# Side-chain swaps in a minibinder against a lytic transglycosylase

The target was a lytic transglycosylase domain-containing protein from Burkholderiales, with the sequence: MIPAEFFALAQQCAPNVHPVTMAAVVHVESGLNPFAIGVVGGRLERQPRNFYEALATIRELVRTGWNFSVGVAQVNRYQLEKRGVSYENALDACTSLRVGGVILGECYDRAFAKSGDAQAALQQSFSCYYSGNFSRGFAADVPGGSSYVQRVLSSANRINRAAAIPLARTQNTQSSQEAQP

The starting design was a 64-residue minibinder: MKKRGVYLGDDDDAYYVEIDDNGRIVYKKDPELAKKAKKELKEAGISLKDYKAAYEFLVKKYNK

The predicted pose of the binder on its target:
Amino acid sequence: MIPAEFFALAQQCAPNVHPVTMAAVVHVESGLNPFAIGVVGGRLERQPRNFYEALATIRELVRTGWNFSVGVAQVNRYQLEKRGVSYENALDACTSLRVGGVILGECYDRAFAKSGDAQAALQQSFSCYYSGNFSRGFAADVPGGSSYVQRVLSSANRINRAAAIPLARTQNTQSSQEAQP
Amino acid sequence: MKKRGVYLGDDDDAYYVEIDDNGRIVYKKDPELAKKAKKELKEAGISLKDYKAAYEFLVKKYNK
Repeated sequence: MIPAEFFALAQQCAPNVHPVTMAAVVHVESGLNPFAIGVVGGRLERQPRNFYEALATIRELVRTGWNFSVGVAQVNRYQLEKRGVSYENALDACTSLRVGGVILGECYDRAFAKSGDAQAALQQSFSCYYSGNFSRGFAADVPGGSSYVQRVLSSANRINRAAAIPLARTQNTQSSQEAQP
Repeated sequence: MKKRGVYLGDDDDAYYVEIDDNGRIVYKKDPELAKKAKKELKEAGISLKDYKAAYEFLVKKYNK
């Protein structure tokens, strides 16, 4: 469940991204953990417990040449470096959201410039955020599994349903289940 | 043995970060390093409760 204070923070720190969209992305990226670290090709035995453990981990990853993503929005180290954002600041939730929002907006603008389709561009922006390209985020991470874009859309749908009245049951279950068997 | 990624944990123990050749990152406790680090911080006049100053000192000492 997304805390109400997170939507306010997302609105403040990443105003170019709808708060539900940002909440869905960061829920998938970090579970809203500001100390989260994701290592490409590696594995932490556990996530850092606090700011200084996270920073110590990051410094070792940098020293040994690993690729990783940092913070509540999981901004990639090379995006942080390109934009002059320190790793210390990337662990701050507002900074992570702001940088993540800028990247997502850039992805969206590039996708929209090509197709002119707002919904397609939004989904392509999730793929671009995930992988740097408009296609890889639509592929399943493992055979039979979900794609990144599917996980973001599912997260957004759950967030929107949590805000909706619980008795709106007719549109999602009747059409799919009554048509199948 | 040269240890890197050294920090003091909330439990008053020292930890260091180890990354193996397979990309596995582990957090290891070192009570003797904790005693050494606390002594060095006190000799440098750095309060153990000043976590930022303590961290920056340990970075300079162990993460060159």

The site comprised a mostly loop stretch of the target, from Val39 to Asn50, and the helical surface from Tyr52 to Thr64, with Trp66 just beyond. The binder met it with three strands, their neighbouring loops and its second helix. Every structure and binding outcome described here was predicted, and none was measured. Each candidate was built from, and compared with, the best design so far, called the baseline.

## 1. Gly5 to Phe

Binder Gly5, in a loop, made a backbone hydrogen bond to target Glu60. Swapping it for Phe was expected to lower affinity for the target. The candidate could not be placed reliably, so its contacts were unknown. A bulky ring may not have fitted where the backbone approached the target so closely.

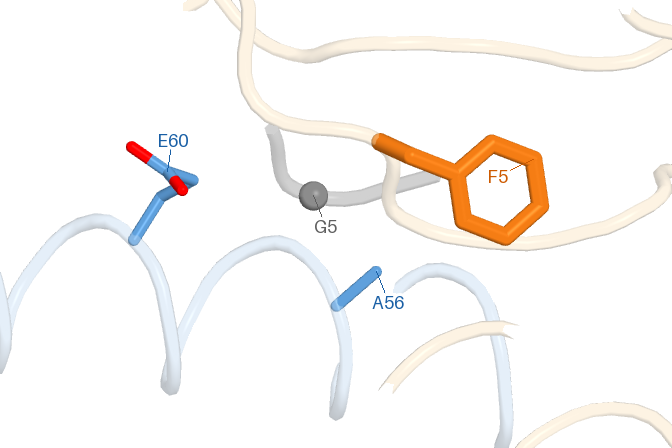
Gly5 to Phe near target Ala56 and Glu60, laid onto the earlier design's pose, with the old residue gray, the new side chain orange and target residues blue. Here and below, any dashes link polar atoms that lie close in one sampled model; the text counts only contacts that most of the models share.

## 2. Gly23 to Ala and Glu56 to Asp

Binder Gly23, in the third strand, was hydrogen bonded backbone to backbone with target Arg43, while Glu56, in the second helix, had no lasting contact. The binder with Ala23 and Asp56 was a weaker predicted hit than the baseline. No dependable pose emerged. Alanine may have disfavoured a backbone shape open to glycine, but the swaps could not be separated.

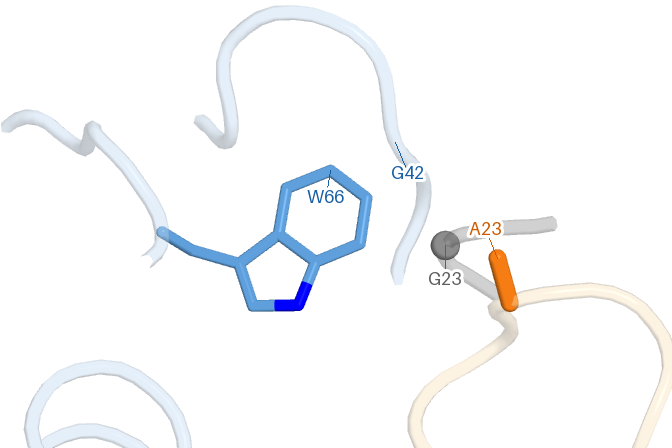
Gly23 to Ala, with target Gly42 and Trp66.

## 3. Tyr51 to His and Lys52 to Glu

In the binder's second helix, Tyr51 rested against target Tyr52, which Lys52 only grazed. Relative to the baseline, the candidate with His51 and Glu52 was predicted to bind worse. Its position on the target was uncertain. The smaller, more polar ring or the reversed charge could have been responsible.

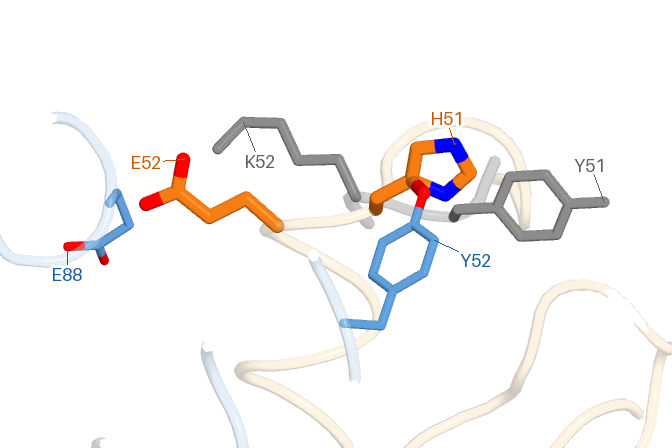
Tyr51 to His and Lys52 to Glu, with target Tyr52 and Glu88.

## 4. Arg4 to Glu

Binder Arg4, in a loop, lay against target Arg63 despite their shared positive charge. With Glu in its place, computed affinity fell steeply. Although an opposite charge might have seemed a natural partner, no trustworthy pose was found. Arginines can stack through their flat guanidinium groups, and that contact may have outweighed the repulsion.

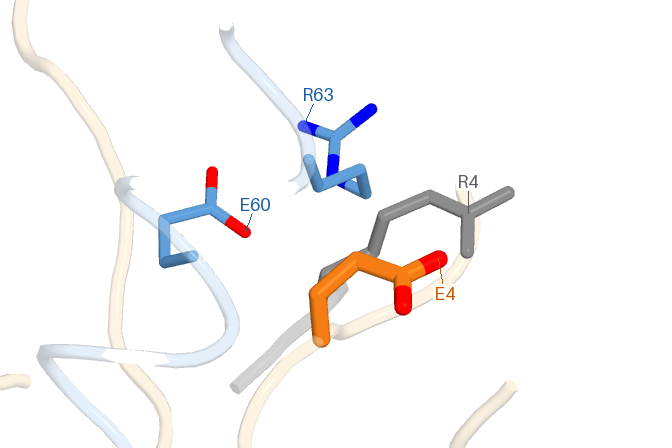
Arg4 to Glu, with target Glu60 and Arg63.

## 5. Val59 to Ala

Binder Val59, in the second helix, packed against target Arg59. In the Ala variant, predicted recognition of the target improved over the baseline. Ala59 only brushed the arginine, while binder Tyr55 now packed against it and formed a hydrogen bond to it. The smaller residue may have given Arg59 room, and alanine also suits helices better than valine does. The swap was carried forward.

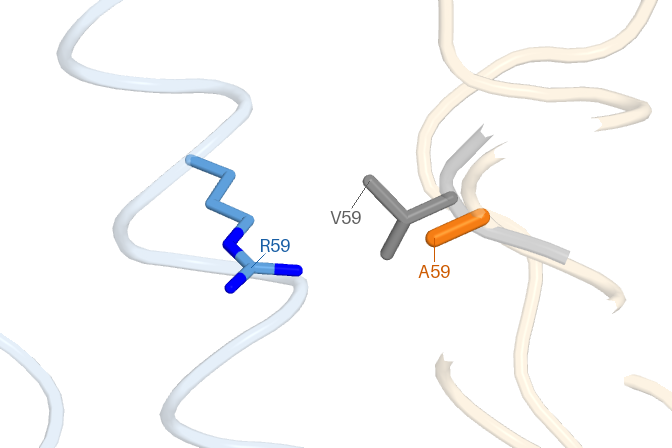
Val59 to Ala, with target Arg59.

## 6. Val26 to Ser and Tyr55 to Phe

Binder Val26, in the third strand, lay against target Glu45. Binder Tyr55 touched target Tyr52, Leu55 and Arg59, with a hydrogen bond to the last. Swapping in Ser26 and Phe55 was expected to raise affinity greatly.

Ser26 stayed against Glu45, and binder Arg24 gained contact with target Arg43. Phe55 gave up Arg59 and packed on Tyr52, Leu55 and Ala56. A nonpolar ring plausibly suited that hydrophobic patch, and serine the charged loop, although this candidate could not apportion the credit. Both swaps joined the baseline.

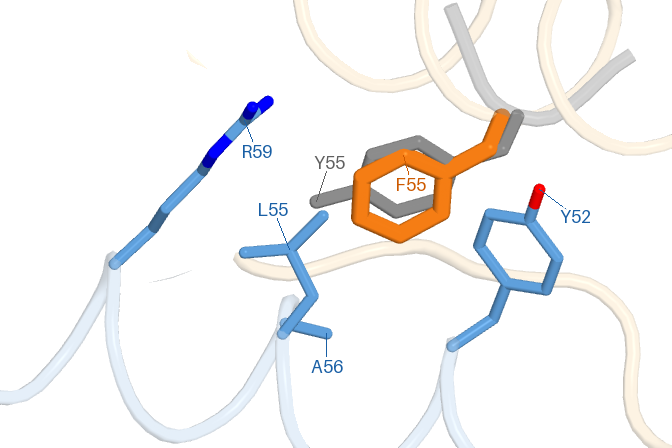
Tyr55 to Phe, with target Tyr52, Leu55, Ala56 and Arg59.

## 7. Arg4 to Met and Ile19 to Leu

Binder Arg4 still leaned on target Arg63, and Ile19, in the second strand, sat against target Glu60, Leu61 and Trp66. The binder with Met4 and Leu19 was a much weaker predicted hit. Its pose was unresolved. Methionine lacks the guanidinium group, and leucine branches differently from isoleucine and favours strands less, so either could have hurt.

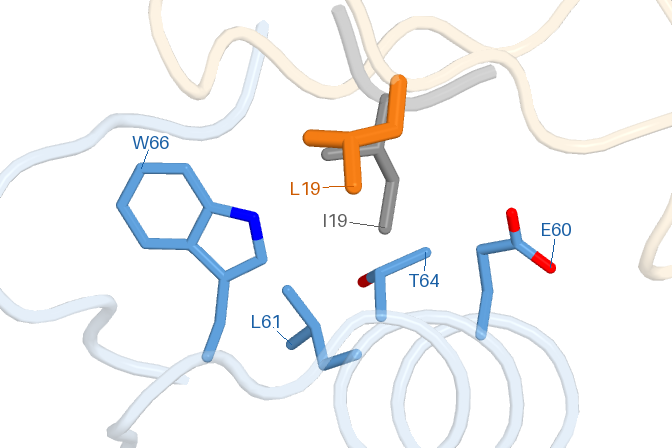
Ile19 to Leu, with target Glu60, Leu61, Thr64 and Trp66.

## 8. Asp10 to His and Glu56 to Asp

Binder Asp10, in a loop, formed a hydrogen bond with target Asn50. Binder Glu56 by now made a salt bridge with target Arg59, while lying near the like-charged Glu88. Relative to the baseline, the candidate with His10 and Asp56 was predicted to bind far worse.

Asp56 kept the salt bridge, but His10 lost Asn50 and scarcely reached target Tyr52. Binder Tyr7 moved from target Glu53 to Arg59 and Glu60, and Arg4 traded its packing on Arg63 for a backbone hydrogen bond. The binder had apparently shifted, perhaps for want of the Asp10 anchor, though neither swap was tested alone.

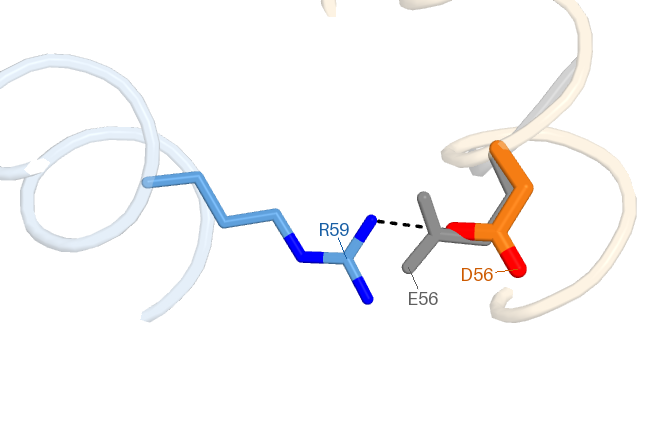
Glu56 to Asp, with target Arg59 and the old binder laid onto the new pose.

## 9. Arg4 to Trp and Glu56 to Phe

Binder Arg4 and Glu56 engaged target Arg63 and Arg59, respectively. When the binder carried Trp4 and Phe56, its modelled affinity fell sharply. No convincing placement was obtained. Aromatic rings can pair with arginine, but here the added bulk or the removal of the salt bridge may have cost more.

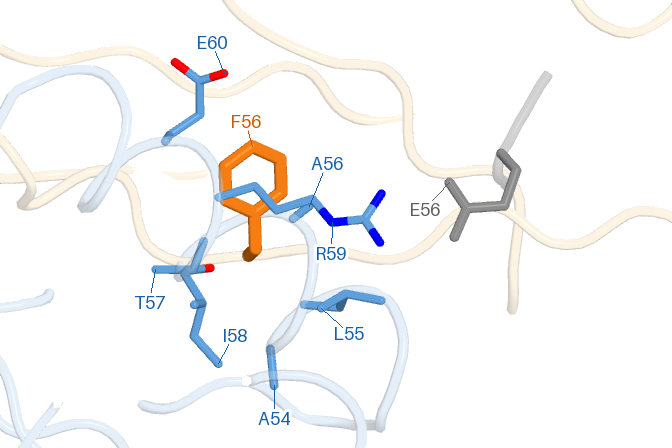
Glu56 to Phe, laid onto the earlier design's pose, with target residues Ala54 through Glu60.

## 10. Ser26 to Pro

Binder Ser26 rested on target Glu45. In the Pro variant, predicted recognition was far poorer than in the baseline. Pro26 hardly met Glu45, binder Tyr27 lost its packing and backbone hydrogen bond to that residue, and Arg24 left target Arg43. Proline, with its constrained backbone and missing amide hydrogen, probably distorted the strand that paired with the target loop.

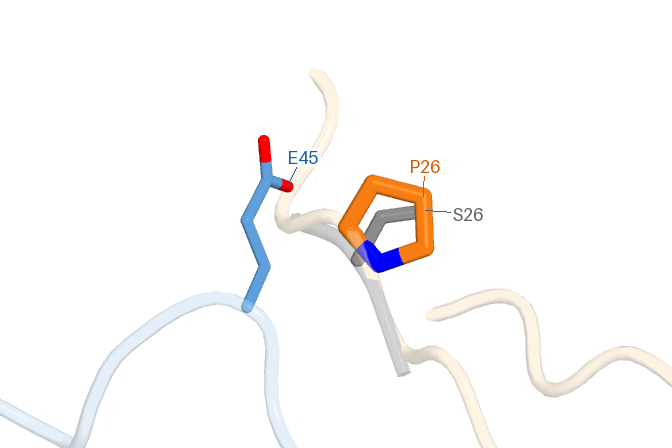
Ser26 to Pro, with target Glu45.

## 11. Tyr7 to Phe and Phe55 to Leu

Binder Tyr7, in the first strand, packed against target Glu53 and Ala56, while Phe55 covered target Tyr52, Leu55 and Ala56. Swapping in Phe7 and Leu55 was expected to lower affinity substantially. Phe7 kept its partners, but the new leucine did not reach Ala56, and binder Val17 lost target Ala56 and Thr57. Looser packing around Ala56 was a plausible cause, though the missing Tyr7 hydroxyl could also have mattered.

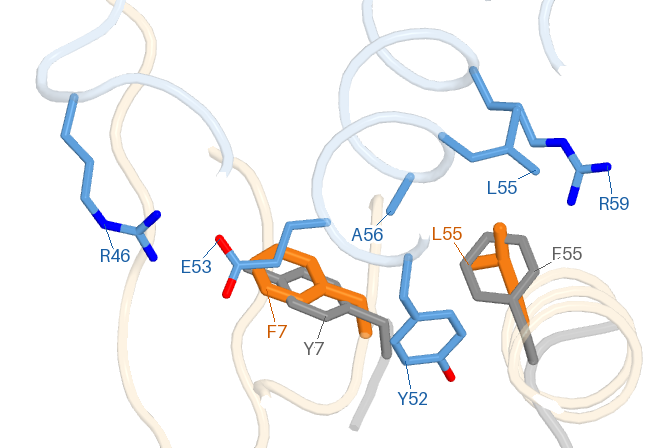
Tyr7 to Phe and Phe55 to Leu, with target Arg46, Tyr52, Glu53, Leu55, Ala56 and Arg59.

## 12. Tyr27 to His

Binder Tyr27, in the third strand, touched target Glu45, Arg46 and Thr57, with a backbone hydrogen bond to Glu45 and another hydrogen bond to Thr57. The binder with His27 was a stronger predicted hit than the baseline. Histidine kept the Thr57 bond and packed on Arg46 and Glu53, while the Glu45 contacts disappeared. A compact polar ring may have fitted better between these charged residues. The swap was retained.

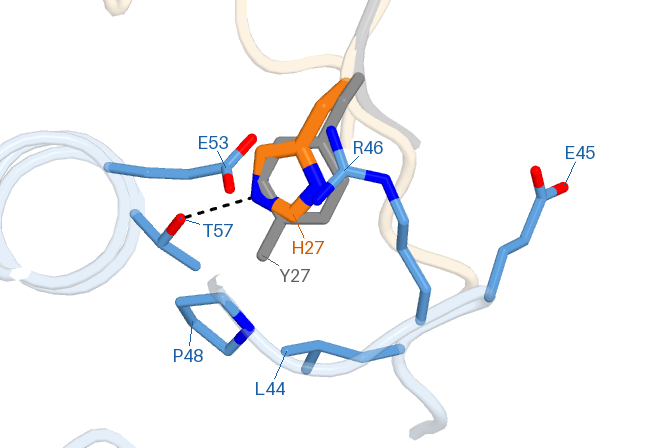
Tyr27 to His, with target Leu44, Glu45, Arg46, Pro48, Glu53 and Thr57.

## 13. Arg4 to His

Binder Arg4 remained against target Arg63. Relative to the baseline, the His4 candidate was predicted to bind worse. His4 packed on Glu60 and Arg63 and formed a hydrogen bond with the latter. Elsewhere, however, binder Gly5, Tyr7 and Asp10 lost their hydrogen bonds to target Glu60, Glu53 and Asn50, respectively. The shorter side chain may have gained its contacts by pulling this segment out of position.

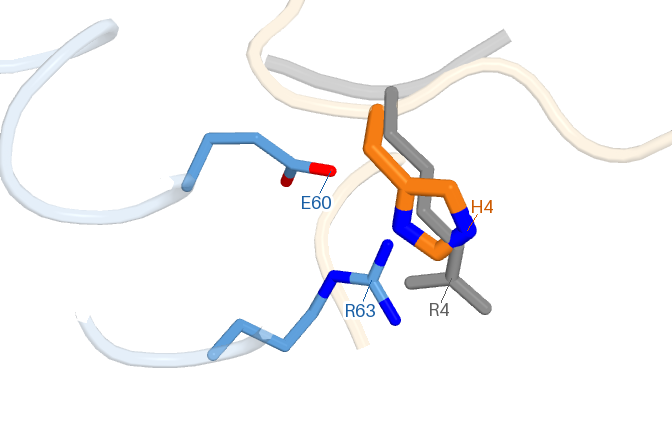
Arg4 to His, with target Glu60 and Arg63.

## 14. Phe55 to Tyr

Binder Phe55 lay on target Tyr52, Leu55 and Ala56. With Tyr restored there, computed affinity fell. Tyrosine kept those partners and added packing and a hydrogen bond with Arg59, so the contacts alone did not explain the decline. The hydroxyl may have cost more to strip of water than its bond repaid. This reversal suggested that Phe55 had contributed to the gain in candidate 6.

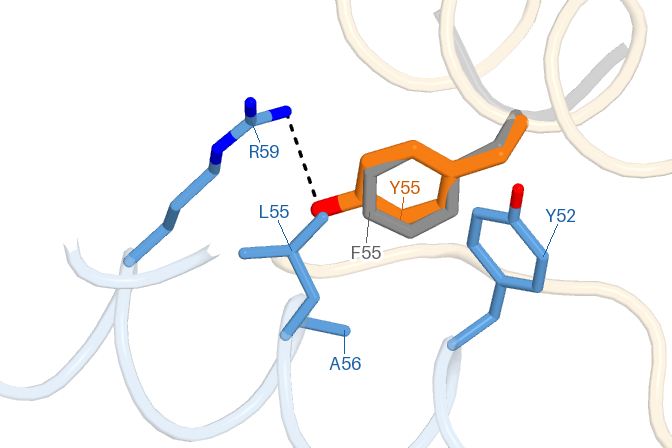
Phe55 to Tyr, with target Tyr52, Leu55, Ala56 and Arg59.

## 15. Arg4 to His and Phe55 to Tyr

This candidate combined the preceding swaps, replacing binder Arg4 beside target Arg63 and binder Phe55 on the hydrophobic patch. In the double variant, predicted recognition was much poorer than in the baseline. His4 and Tyr55 again made hydrogen bonds to Arg63 and Arg59, and binder Gly5 again lost its bond to Glu60. The separate penalties appeared to accumulate.

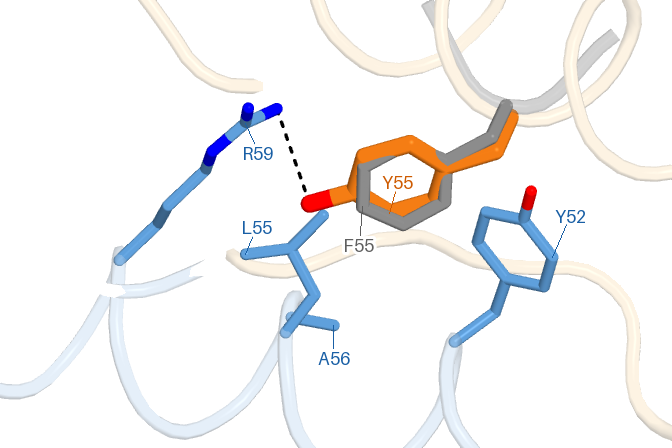
Phe55 to Tyr in the double variant, with target Tyr52, Leu55, Ala56 and Arg59.

## 16. Ser26 to Asn

Binder Ser26 lay against target Glu45. Swapping it for Asn was expected to lower affinity. Asn26 held the same contact, and binder Glu56 was no longer close to target Glu88, neither of which accounted for the result. Asparagine's low preference for strands was one possible explanation.

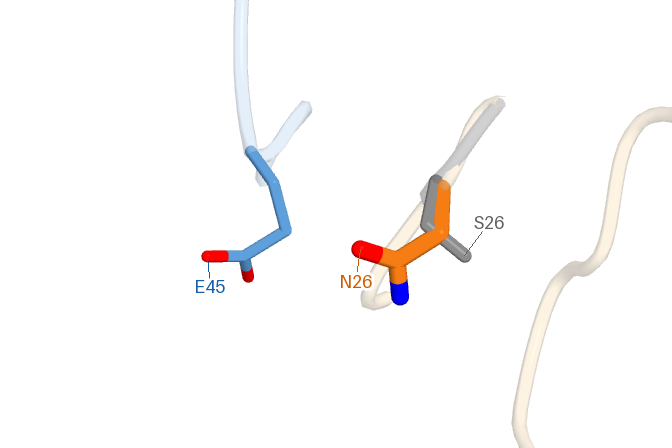
Ser26 to Asn, with target Glu45.

## The best design and what the target favoured

Candidate 12 was the best overall, carrying Val26 to Ser, Tyr27 to His, Tyr55 to Phe and Val59 to Ala. It was predicted to bind far better than the starting design, with a confidently modelled interface.

Its sequence was: MKKRGVYLGDDDDAYYVEIDDNGRISHKKDPELAKKAKKELKEAGISLKDYKAAFEFLAKKYNK

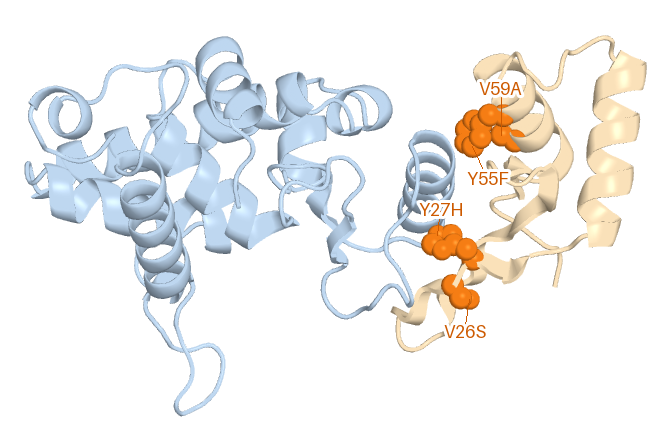
The final complex, with the target pale blue, the binder pale orange and side chains that differ from the start as orange spheres.

The predictions favoured an undistorted third strand, with binder Gly23 and Ile25 bonded to the backbone of target Arg43 and Glu45. Ser served better than Pro or Asn at position 26, and His better than Tyr at 27, where it bonded to target Thr57. Hydrophobic Val17, Ile19 and Ile25 covered the surface around target Leu61, although none was swapped alone.

In the second helix, the models preferred a nonpolar aromatic ring at position 55, against target Tyr52, Leu55 and Ala56, and a small residue at 59, beside target Arg59. Binder Tyr51 added packing on Tyr52, and Glu56 a salt bridge to Arg59. Near the binder's amino terminus, they favoured Arg4 against target Arg63 and Gly5 against Glu60, with Tyr7 and Asp10 bonded to Glu53 and Asn50.

The predictions argued against bulk at position 5, proline in the pairing strand, and replacing Arg4 merely because it faced a like charge. They also warned against prizing an extra hydrogen bond for its own sake, since His4 and Tyr55 each supplied one and each lowered predicted affinity.